# Substitutions in a minibinder against a blue copper domain protein

The target was a blue (type 1) copper domain-containing protein from Pseudomonadota, possibly a single domain of it.

Target sequence: MVKEQKDWGIAGDAKAVRRTITLRMTDDMRFAPNHIEVREGDTVRLRAENRGKVLHEIVIGTKAELDAHAEMMKKHPGMEHDEPYMAHVAAGKTGDIVWHFNRAGSFDFACLIAGHYQAGMTGTITVLPRTK

Starting binder sequence: MRRGYVVRFPDGSEFMFAATRRERREVREILSENPRIRFTIDPMSPAEREEYERMRGLYRGGDDPTEIALSYLAAAEALERRAAR

In silico complex, binder last:
């Protein structure tokens, strides 16, 4: 499978995962925690747990790309996306993103479901530069 | 028969969906469960149908209009809970 390099990293291999971060999603339109910190070069499993009664999702990206995508979702909420940097998670279920954070910087994650993003269902990611 | 509809909200938010008449009725009933949510459900205009078909052609996936309505209701209720604090 050909992996695409994004500004926020690249799809990770499950065998390389050294850290799992659990993010809880609720019908208060929140992630908990809503800020995570990783190091450049980390391969991380982001485990999204849906503690709510409606569908939620997690999508990694830059704020600009998430804002643009969310505007399309407001008018086209039935559109599906199958990318390695996202997971749709049914009520009461868990979904995973395995991601290799090979670019230092500040990035974002969000639920882009119409209404959810606009209610502030977002979070931030700091990817710290690797020290020598 | 599935037809195109648009739900519109006073803040300018809207969403487009294809539905049978039964599904449209269900969407109306779901959103009406919260009497503070103001909305209309209208047939798509020709321009809206053209945009809907164009966007649908760019992405794979289906519509479930009742799931969409439930998801929007949950978000609206979450915002109301914040405002009431």
């Amino acid at each position: 499978m050909v992996k695409e390099q994004k500004d926020w990293g690249i799809a990770g291999d499950a065998k390389a995962v050294r850290r799992t971060i659990t993010l809880r999603m609720t019908d208060d339109m929140r992630f908990a925690p809503n800020h995570i910190e990783v190091r450049e070069g980390d391969t991380v499993r982001l485990r999204a747990e849906n503690r709510g009664k409606v569908l939620h999702e997690i999508v990694i990206g830059t704020k600009a790309e998430l804002d643009a995508h969310a505007e399309m979702m407001k008018k086209h909420p039935g559109m599906e996306h199958d990318e390695p940097y996202m997971a749709h998670v049914a009520a009461g279920k868990t979904g995973d993103i395995v991601w290799h954070f090979n670019r230092a910087g500040s990035f974002d994650f969000a639920c882009l479901i119409a209404g959810h993003y606009q209610a502030g269902m977002t979070g931030t990611i700091t990817v710290l530069p690797r020290t020598k | 028969m599935r037809r195109g509809y648009v739900v519109r909200f006073p803040d300018g938010s809207e969403f487009m969906f294809a539905a049978t008449r039964r599904e449209r009725r269900e969407v109306r009933e779901i959103l009406s469960e919260n009497p503070r949510i103001r909305f209309t459900i209208d047939p798509m205009s020709p321009a809206e149908r053209e945009e809907y078909e164009r966007m649908r052609g760019l992405y794979r996936g289906g519509d479930d209009p009742t799931e969409i309505a439930l998801s929007y209701l949950a978000a609206a209720e979450a915002l109301e809970r914040r405002a009431a604090r």

All structures and outcomes were computed by comparing modelled interfaces, and none was measured.

## p.Arg60Gly/p.Leu79Ile

The binder's Arg60, in a loop, formed a backbone-to-backbone hydrogen bond with target Glu80, while Leu79, in helix 3, rested on target Ala119. By the model, the variant was about as likely to bind as the starting design, which remained the parent sequence.

Gly60 only grazed Glu80, and Ile79 kept the Ala119 contact. One aliphatic side chain apparently served as well as another there.

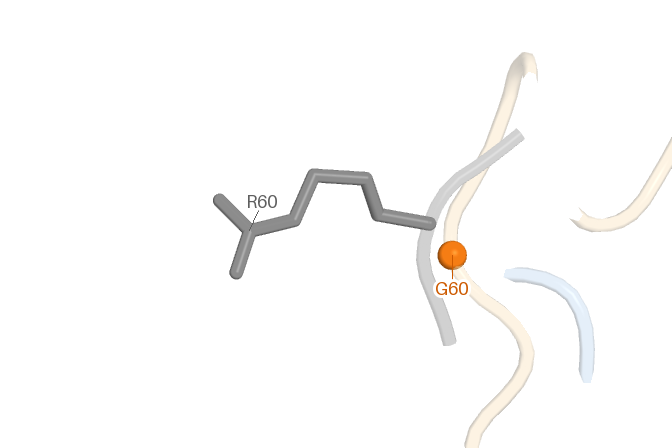
The p.Arg60Gly site, with the old side chain gray and the new orange; target residues, blue in close-ups, are too distant to be drawn here. The close-ups each come from a single predicted structure, whose polar contacts are dashed; a bond that most other predictions lack is treated as absent in the text.

## p.Ala75Phe/p.Arg82Asn

In binder helix 3, Ala75 sat against target Met29, Gly115 and His116, and Arg82 hydrogen-bonded to the backbone of target Asp28, Met29 and Ala119. The model rated this variant less likely to bind, and it was dropped.

The binder shifted, placing Phe75 on target Gly115 and Gln118 and leaving Asn82 without a lasting contact. Binder Ser71 lost its backbone hydrogen bond to His116. A rigid ring may have been too bulky for the alanine site, and asparagine too short to replace arginine, but the effects could not be separated.

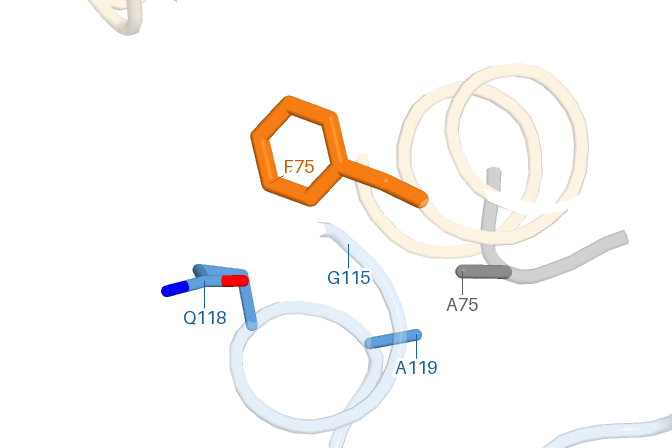
p.Ala75Phe beside target Gly115, Gln118 and Ala119, with the old binder superimposed on the new pose.

## p.Met16Trp/p.Leu70Ile

Met16, in binder strand 2, lay against target Lys75 and shared a backbone hydrogen bond with it. Leu70, in helix 3, only brushed target Val54. The predicted likelihood of binding hardly moved, so the parent sequence stood.

Trp16 still covered Lys75, although its backbone bond moved to target Lys74, and Ile70 stayed peripheral. Binder Phe15 lost target Pro77, and binder Met55 lost target Met79. Pairing through the backbone may explain why position 16 tolerated a much larger side chain.

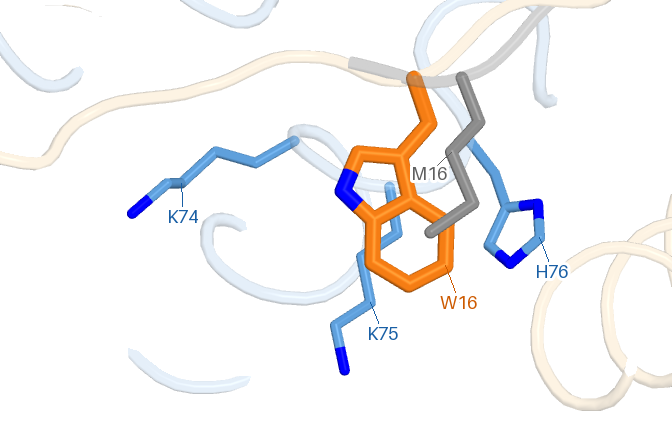
p.Met16Trp near target Lys74, Lys75 and His76.

## p.Phe15Tyr/p.Ala75Met

The binder's Phe15, in strand 2, leaned on target Pro77, and Ala75 met target Met29, Gly115 and His116. This pair left the binder about as likely to bind in the model and was not retained.

Tyr15 reached target Lys74 and Ala114 as well as Pro77, while Met75 exchanged His116 for target Ala119. Position 75 could therefore hold more than a methyl group, perhaps because methionine can bend where phenylalanine cannot.

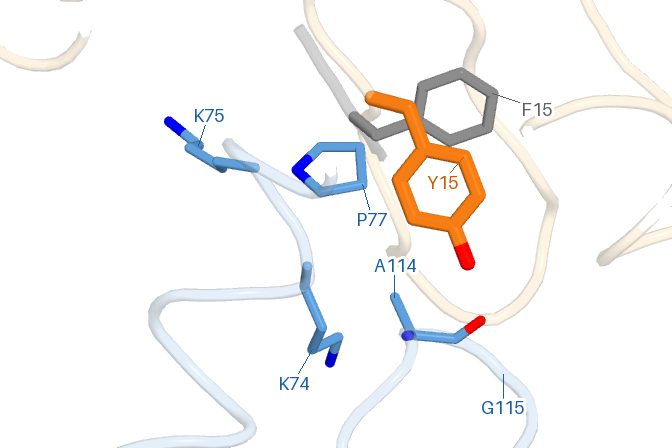
p.Phe15Tyr among target Lys74, Lys75, Pro77, Ala114 and Gly115.

## p.Asp63Asn/p.Arg81Lys

Asp63, in a binder loop, made marginal contact with target Gly78. Arg81, in helix 3, formed a salt bridge with target Asp28 and a hydrogen bond to the backbone of target Asp27. Binding was predicted to be neither more nor less likely, and the parent sequence was kept.

Asn63 settled against Gly78, but Lys81 held no persistent contact despite keeping the positive charge. Either the arginine's bonds contributed little, or the closer loop contact offset their loss.

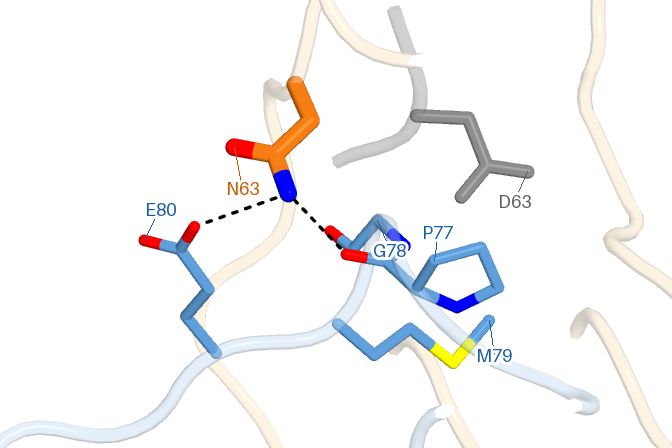
p.Asp63Asn alongside target Pro77, Gly78, Met79 and Glu80.

## p.Tyr52Asp/p.Ser71Val

Tyr52, in binder helix 2, scarcely reached target His76, whereas Ser71, in helix 3, made hydrogen bonds to target His116, including one involving backbone. By the model, the variant was far less likely to bind, and it was discarded.

No reliable bound arrangement emerged, so new contacts could not be assigned. Valine lacks serine's hydroxyl and branches close to the backbone, which may have disturbed the approach to His116. Replacing an aromatic ring with a short acid could also have unsettled helix 2.

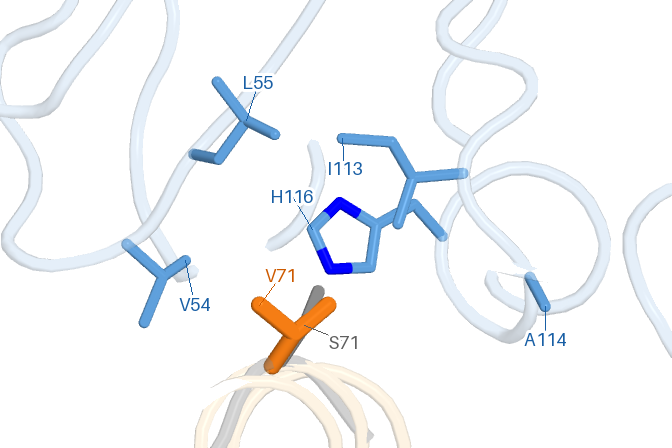
The p.Ser71Val site with target Val54, Leu55, Ile113, Ala114 and His116.

## p.Phe15Met/p.Arg60Gly

In the parent sequence, Phe15 contacted target Pro77, and Arg60 paired its backbone with that of target Glu80. The double substitution made the binder far more likely to bind, by the model, and became the new parent sequence.

Met15 stayed on Pro77, and Gly60 skimmed target Gly78, Met79 and Glu80. Binder Glu51 gained a salt bridge to target Lys75, while binder Met55 lost Met79. A flexible methionine may have let the binder seat better around the proline. The earlier neutral result with Gly60 pointed toward Met15, but neither was tested alone, and glycine may have helped by relaxing the loop.

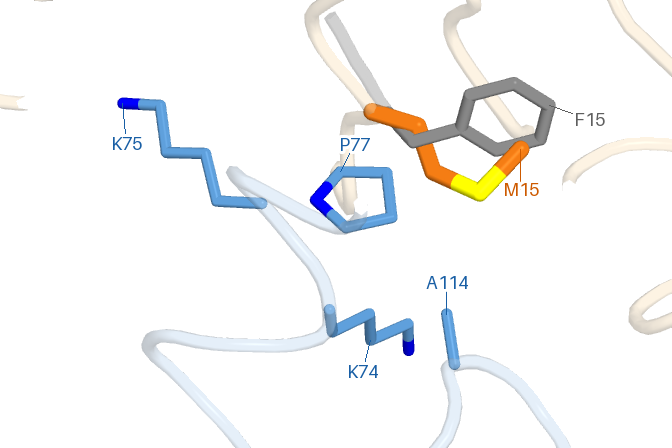
p.Phe15Met near target Lys74, Lys75, Pro77 and Ala114.

## p.Tyr59Arg/p.Ile68Leu

Tyr59, in binder helix 2, lay on target Met79 and His81, and Ile68, in helix 3, pressed against target Pro77. The modelled likelihood of binding fell steeply, and neither substitution was carried forward.

Arg59 contacted target Gly78 instead, and Leu68 all but lost Pro77. The bonds from binder Met16 and Glu51 to target Lys75 also disappeared. This target loop probably favored an aromatic face and a closely fitted aliphatic group, although either substitution could have caused most of the loss.

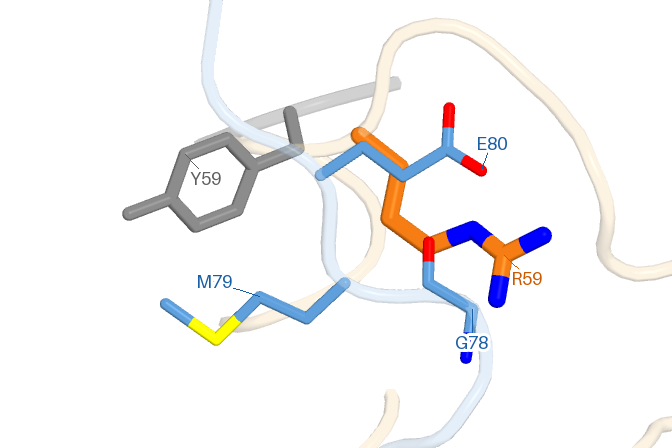
p.Tyr59Arg beside target Gly78, Met79 and Glu80, with the old binder overlaid on the new pose.

## p.Tyr52Phe/p.Ala78His

The binder's Tyr52 lay at the fringe of target His76, and Ala78, in helix 3, abutted target Asp28. The variant was much less likely to bind according to the model, leaving the parent sequence in place.

Phe52 remained marginal. His78 touched Asp28 and target Met29 and hydrogen-bonded to the Asp28 backbone, but binder Arg81 lost its bonds to target Asp27 and Asp28, and Arg82 lost its bond to Asp28. The imidazole may have crowded this end of the helix, though a role for the missing tyrosine hydroxyl could not be excluded.

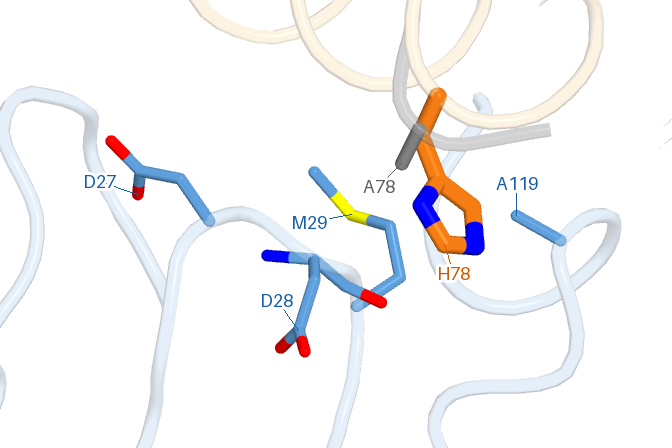
p.Ala78His with target Asp27, Asp28, Met29 and Ala119.

## p.Ala75Asp/p.Leu79Phe

One helical turn apart on the binder, Ala75 faced target Met29, Gly115 and His116, and Leu79 faced target Ala119. The model judged binding far less likely, and the pair was set aside.

Asp75 hydrogen-bonded to His116, while Phe79 spread over all four target residues, taking over the alanine's site. Binder Ser71 lost its backbone bond to His116. Placing a carboxylate on a largely nonpolar patch was probably costly, and the larger ring may have pushed the helix out of position.

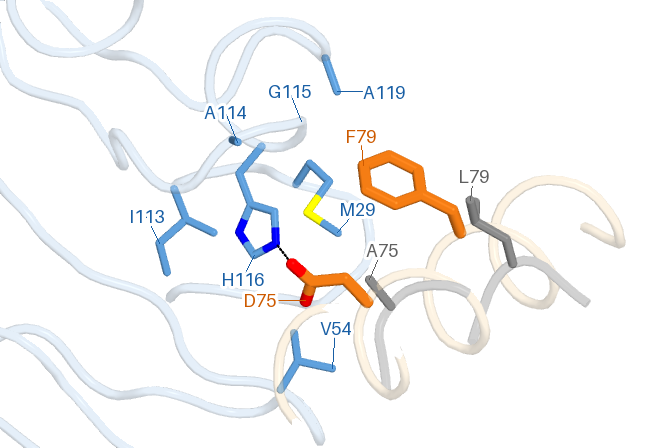
p.Ala75Asp/p.Leu79Phe near target Met29, Gly115, His116 and Ala119, with the old binder superimposed on the new pose.

## p.Glu14Tyr/p.Tyr52Arg

Glu14, in binder strand 2, formed a salt bridge with target Lys75, and Tyr52 made only glancing contact with target His76. With both replaced, binding became much less likely in the model, so the parent sequence was unchanged.

Tyr14 lay against Lys75 without balancing its charge. Arg52 remained peripheral, and binder Glu51 lost a hydrogen bond to His76. Removing an acid and adding a base plausibly suited this lysine-bearing surface poorly. All three variants replacing Tyr52 had fared badly, which its slight target contact did not explain, but each carried a second substitution.

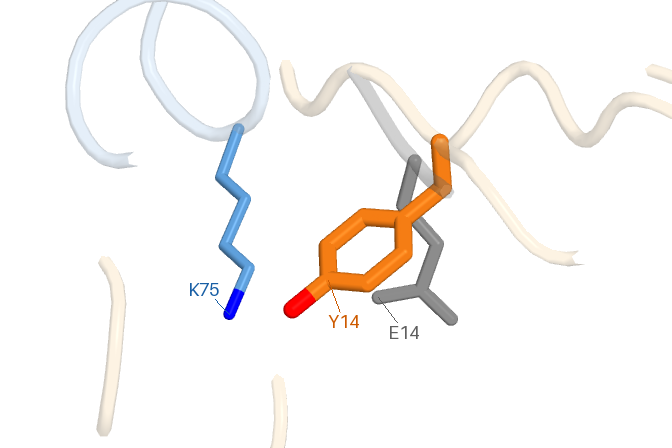
p.Glu14Tyr next to target Lys75.

## p.Gly62Thr/p.Ser71Asn

Gly62, in a binder loop, lightly touched target Gly78, and Ser71 held a backbone hydrogen bond with target His116. This variant was more likely to bind, by the model, and was adopted as the parent sequence.

Thr62 formed a backbone-to-backbone hydrogen bond with Gly78. Asn71 preserved the His116 bond and added contact with target Ile113, although binder Glu67 lost target Leu55. Threonine may have steadied the loop while asparagine filled a little more space, and the gain could have come from either.

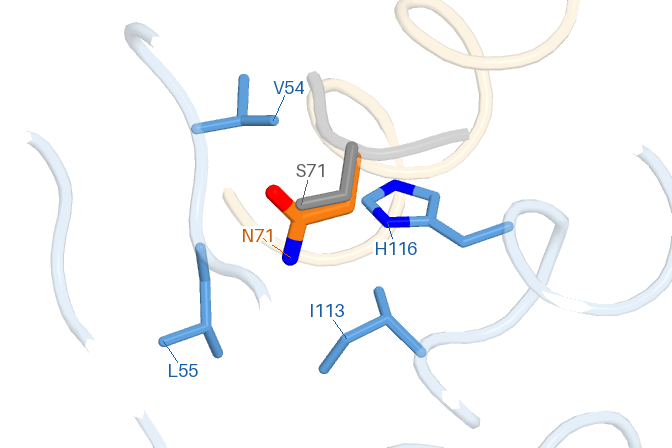
p.Ser71Asn among target Val54, Leu55, Ile113 and His116.

## p.Met15Val/p.Asn71His

The binder's Met15 now spanned target Lys74 and Pro77, while Asn71 touched target Ile113 and bonded to target His116. The predicted likelihood of binding declined, and the variant was not kept.

Val15 reached only Pro77, and binder Phe9 and Ser13 lost contacts with Lys74. His71 hydrogen-bonded to His116 and touched target Val54, Leu55 and Ile113, but binder Ala74 lost Val54. Valine may have been too short, or histidine too bulky for a snug fit.

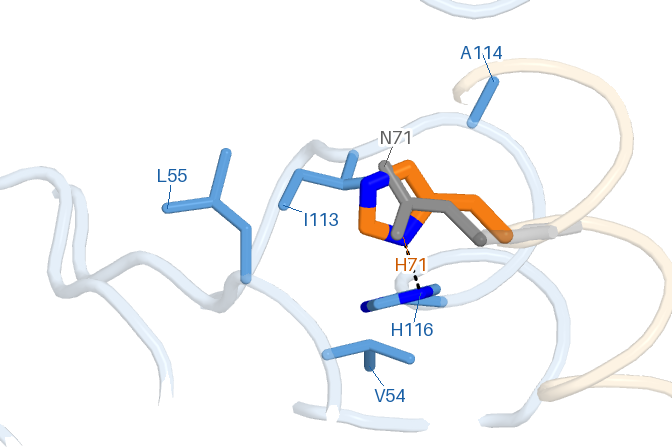
p.Asn71His with target Val54, Leu55, Ile113, Ala114 and His116.

## p.Met16Leu/p.Phe17Ile

In binder strand 2, Met16 lay along target Lys75 and paired with its backbone, while Phe17 had no regular target partner. The model found the variant about as likely to bind as the parent sequence, which was retained.

Leu16 kept both interactions and added target His76, and Ile17 just reached target Pro77. At target Lys74, a salt bridge from binder Asp11 appeared as the contact from Phe9 vanished. These small exchanges may have balanced out.

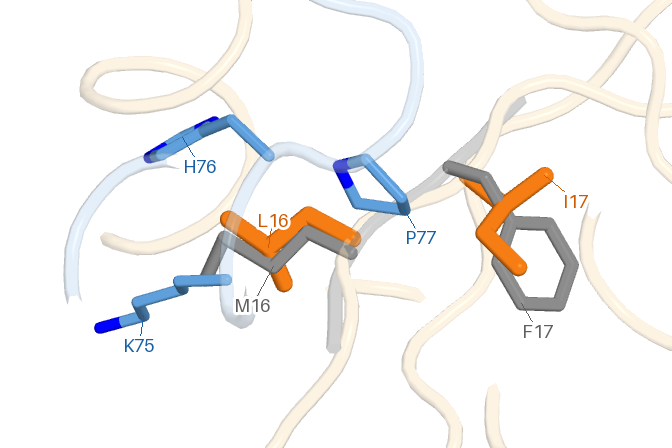
p.Met16Leu/p.Phe17Ile near target Lys75, His76 and Pro77.

## p.Met16Leu/p.Ala18Arg

The binder's Met16, which contacted target Lys75, was replaced together with Ala18, a strand 2 residue with no consistent target contact. No appreciable change in the likelihood of binding was predicted, and the parent sequence stayed.

Leu16 reproduced the methionine's interactions, and Arg18 found no stable partner. Binder Asn71 gained a hydrogen bond to the backbone of target Leu55, while Phe9 again lost target Lys74. The added charge probably lay too far from the interface to matter.

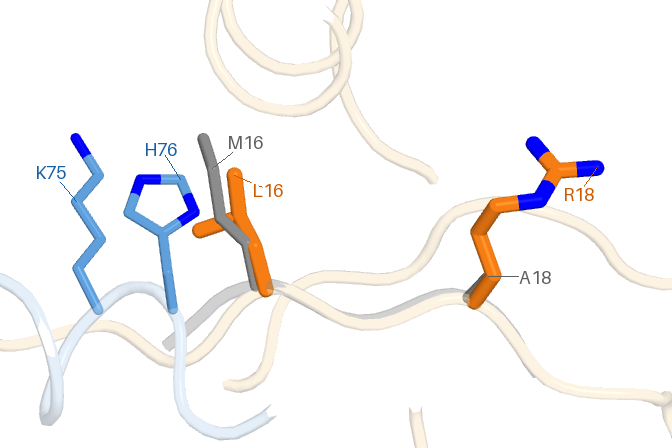
p.Met16Leu/p.Ala18Arg with target Lys75 and His76.

## p.Met16Leu/p.Ile30Val

Here the replacement of Met16, the binder's backbone partner for target Lys75, was combined with shortening Ile30, which sat in helix 1 without lasting target contact. By the model, binding was about equally likely, and neither substitution was adopted.

Leu16 held Lys75 and touched target His76, while Val30 stayed clear of the target. Binder Phe9 and Ser13 lost contacts with target Lys74 at no evident cost. Leucine and methionine thus seemed interchangeable at position 16.

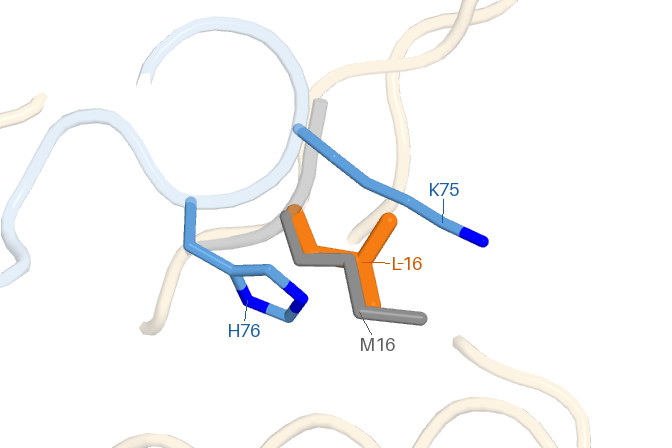
p.Met16Leu beside target Lys75 and His76.

## The resulting design and the target's preferences

The best design carried p.Phe15Met/p.Arg60Gly/p.Gly62Thr/p.Ser71Asn. By the model, it was far more likely to bind than the starting design, and its interface was predicted with confidence.

Final binder sequence: MRRGYVVRFPDGSEMMFAATRRERREVREILSENPRIRFTIDPMSPAEREEYERMRGLYGGTDDPTEIALNYLAAAEALERRAAR

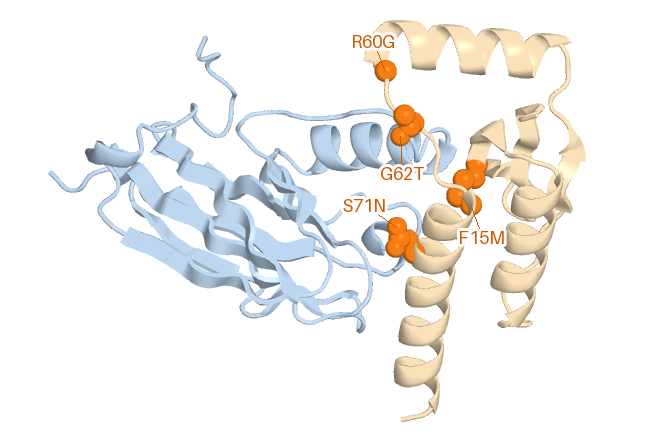
The whole final complex, with the target pale blue, the binder pale orange and the side chains that differ from the start as orange spheres.

Along target Lys74 to Glu80, the predictions favored acids at binder positions 14 and 51 to meet Lys75, with flexible Met15 and branched Ile68 against Pro77. Binder Met55 covered target Met72 and His76, and aromatic Tyr59 covered target Met79. Backbone hydrogen bonds ran from binder position 16, which accepted several hydrophobic side chains, to Lys75, from Thr62 to Gly78, and from Gly60 to Glu80.

On binder helix 3, the model favored a compact polar residue at 71 beside target Ile113 and His116. It also favored alanines at 75 and 78 near target Met29, although methionine was tolerated at 75, and an aliphatic residue at 79 on target Ala119. Binder Arg82 bonded to target backbone at Asp28, Met29 and Ala119, while the neighboring Arg81 salt bridge seemed less essential.

Because substitutions came in pairs, the cautions remained inferences. The predictions argued against rings at binder positions 71, 75, 78 and 79, an acid at 75, valine at 15 or 71, and replacing Glu14, Tyr52, Tyr59, Ile68 or Arg82. Overall, they favored a close fit that preserved backbone bonds and charge pairing over larger side chains that merely touched more of the target.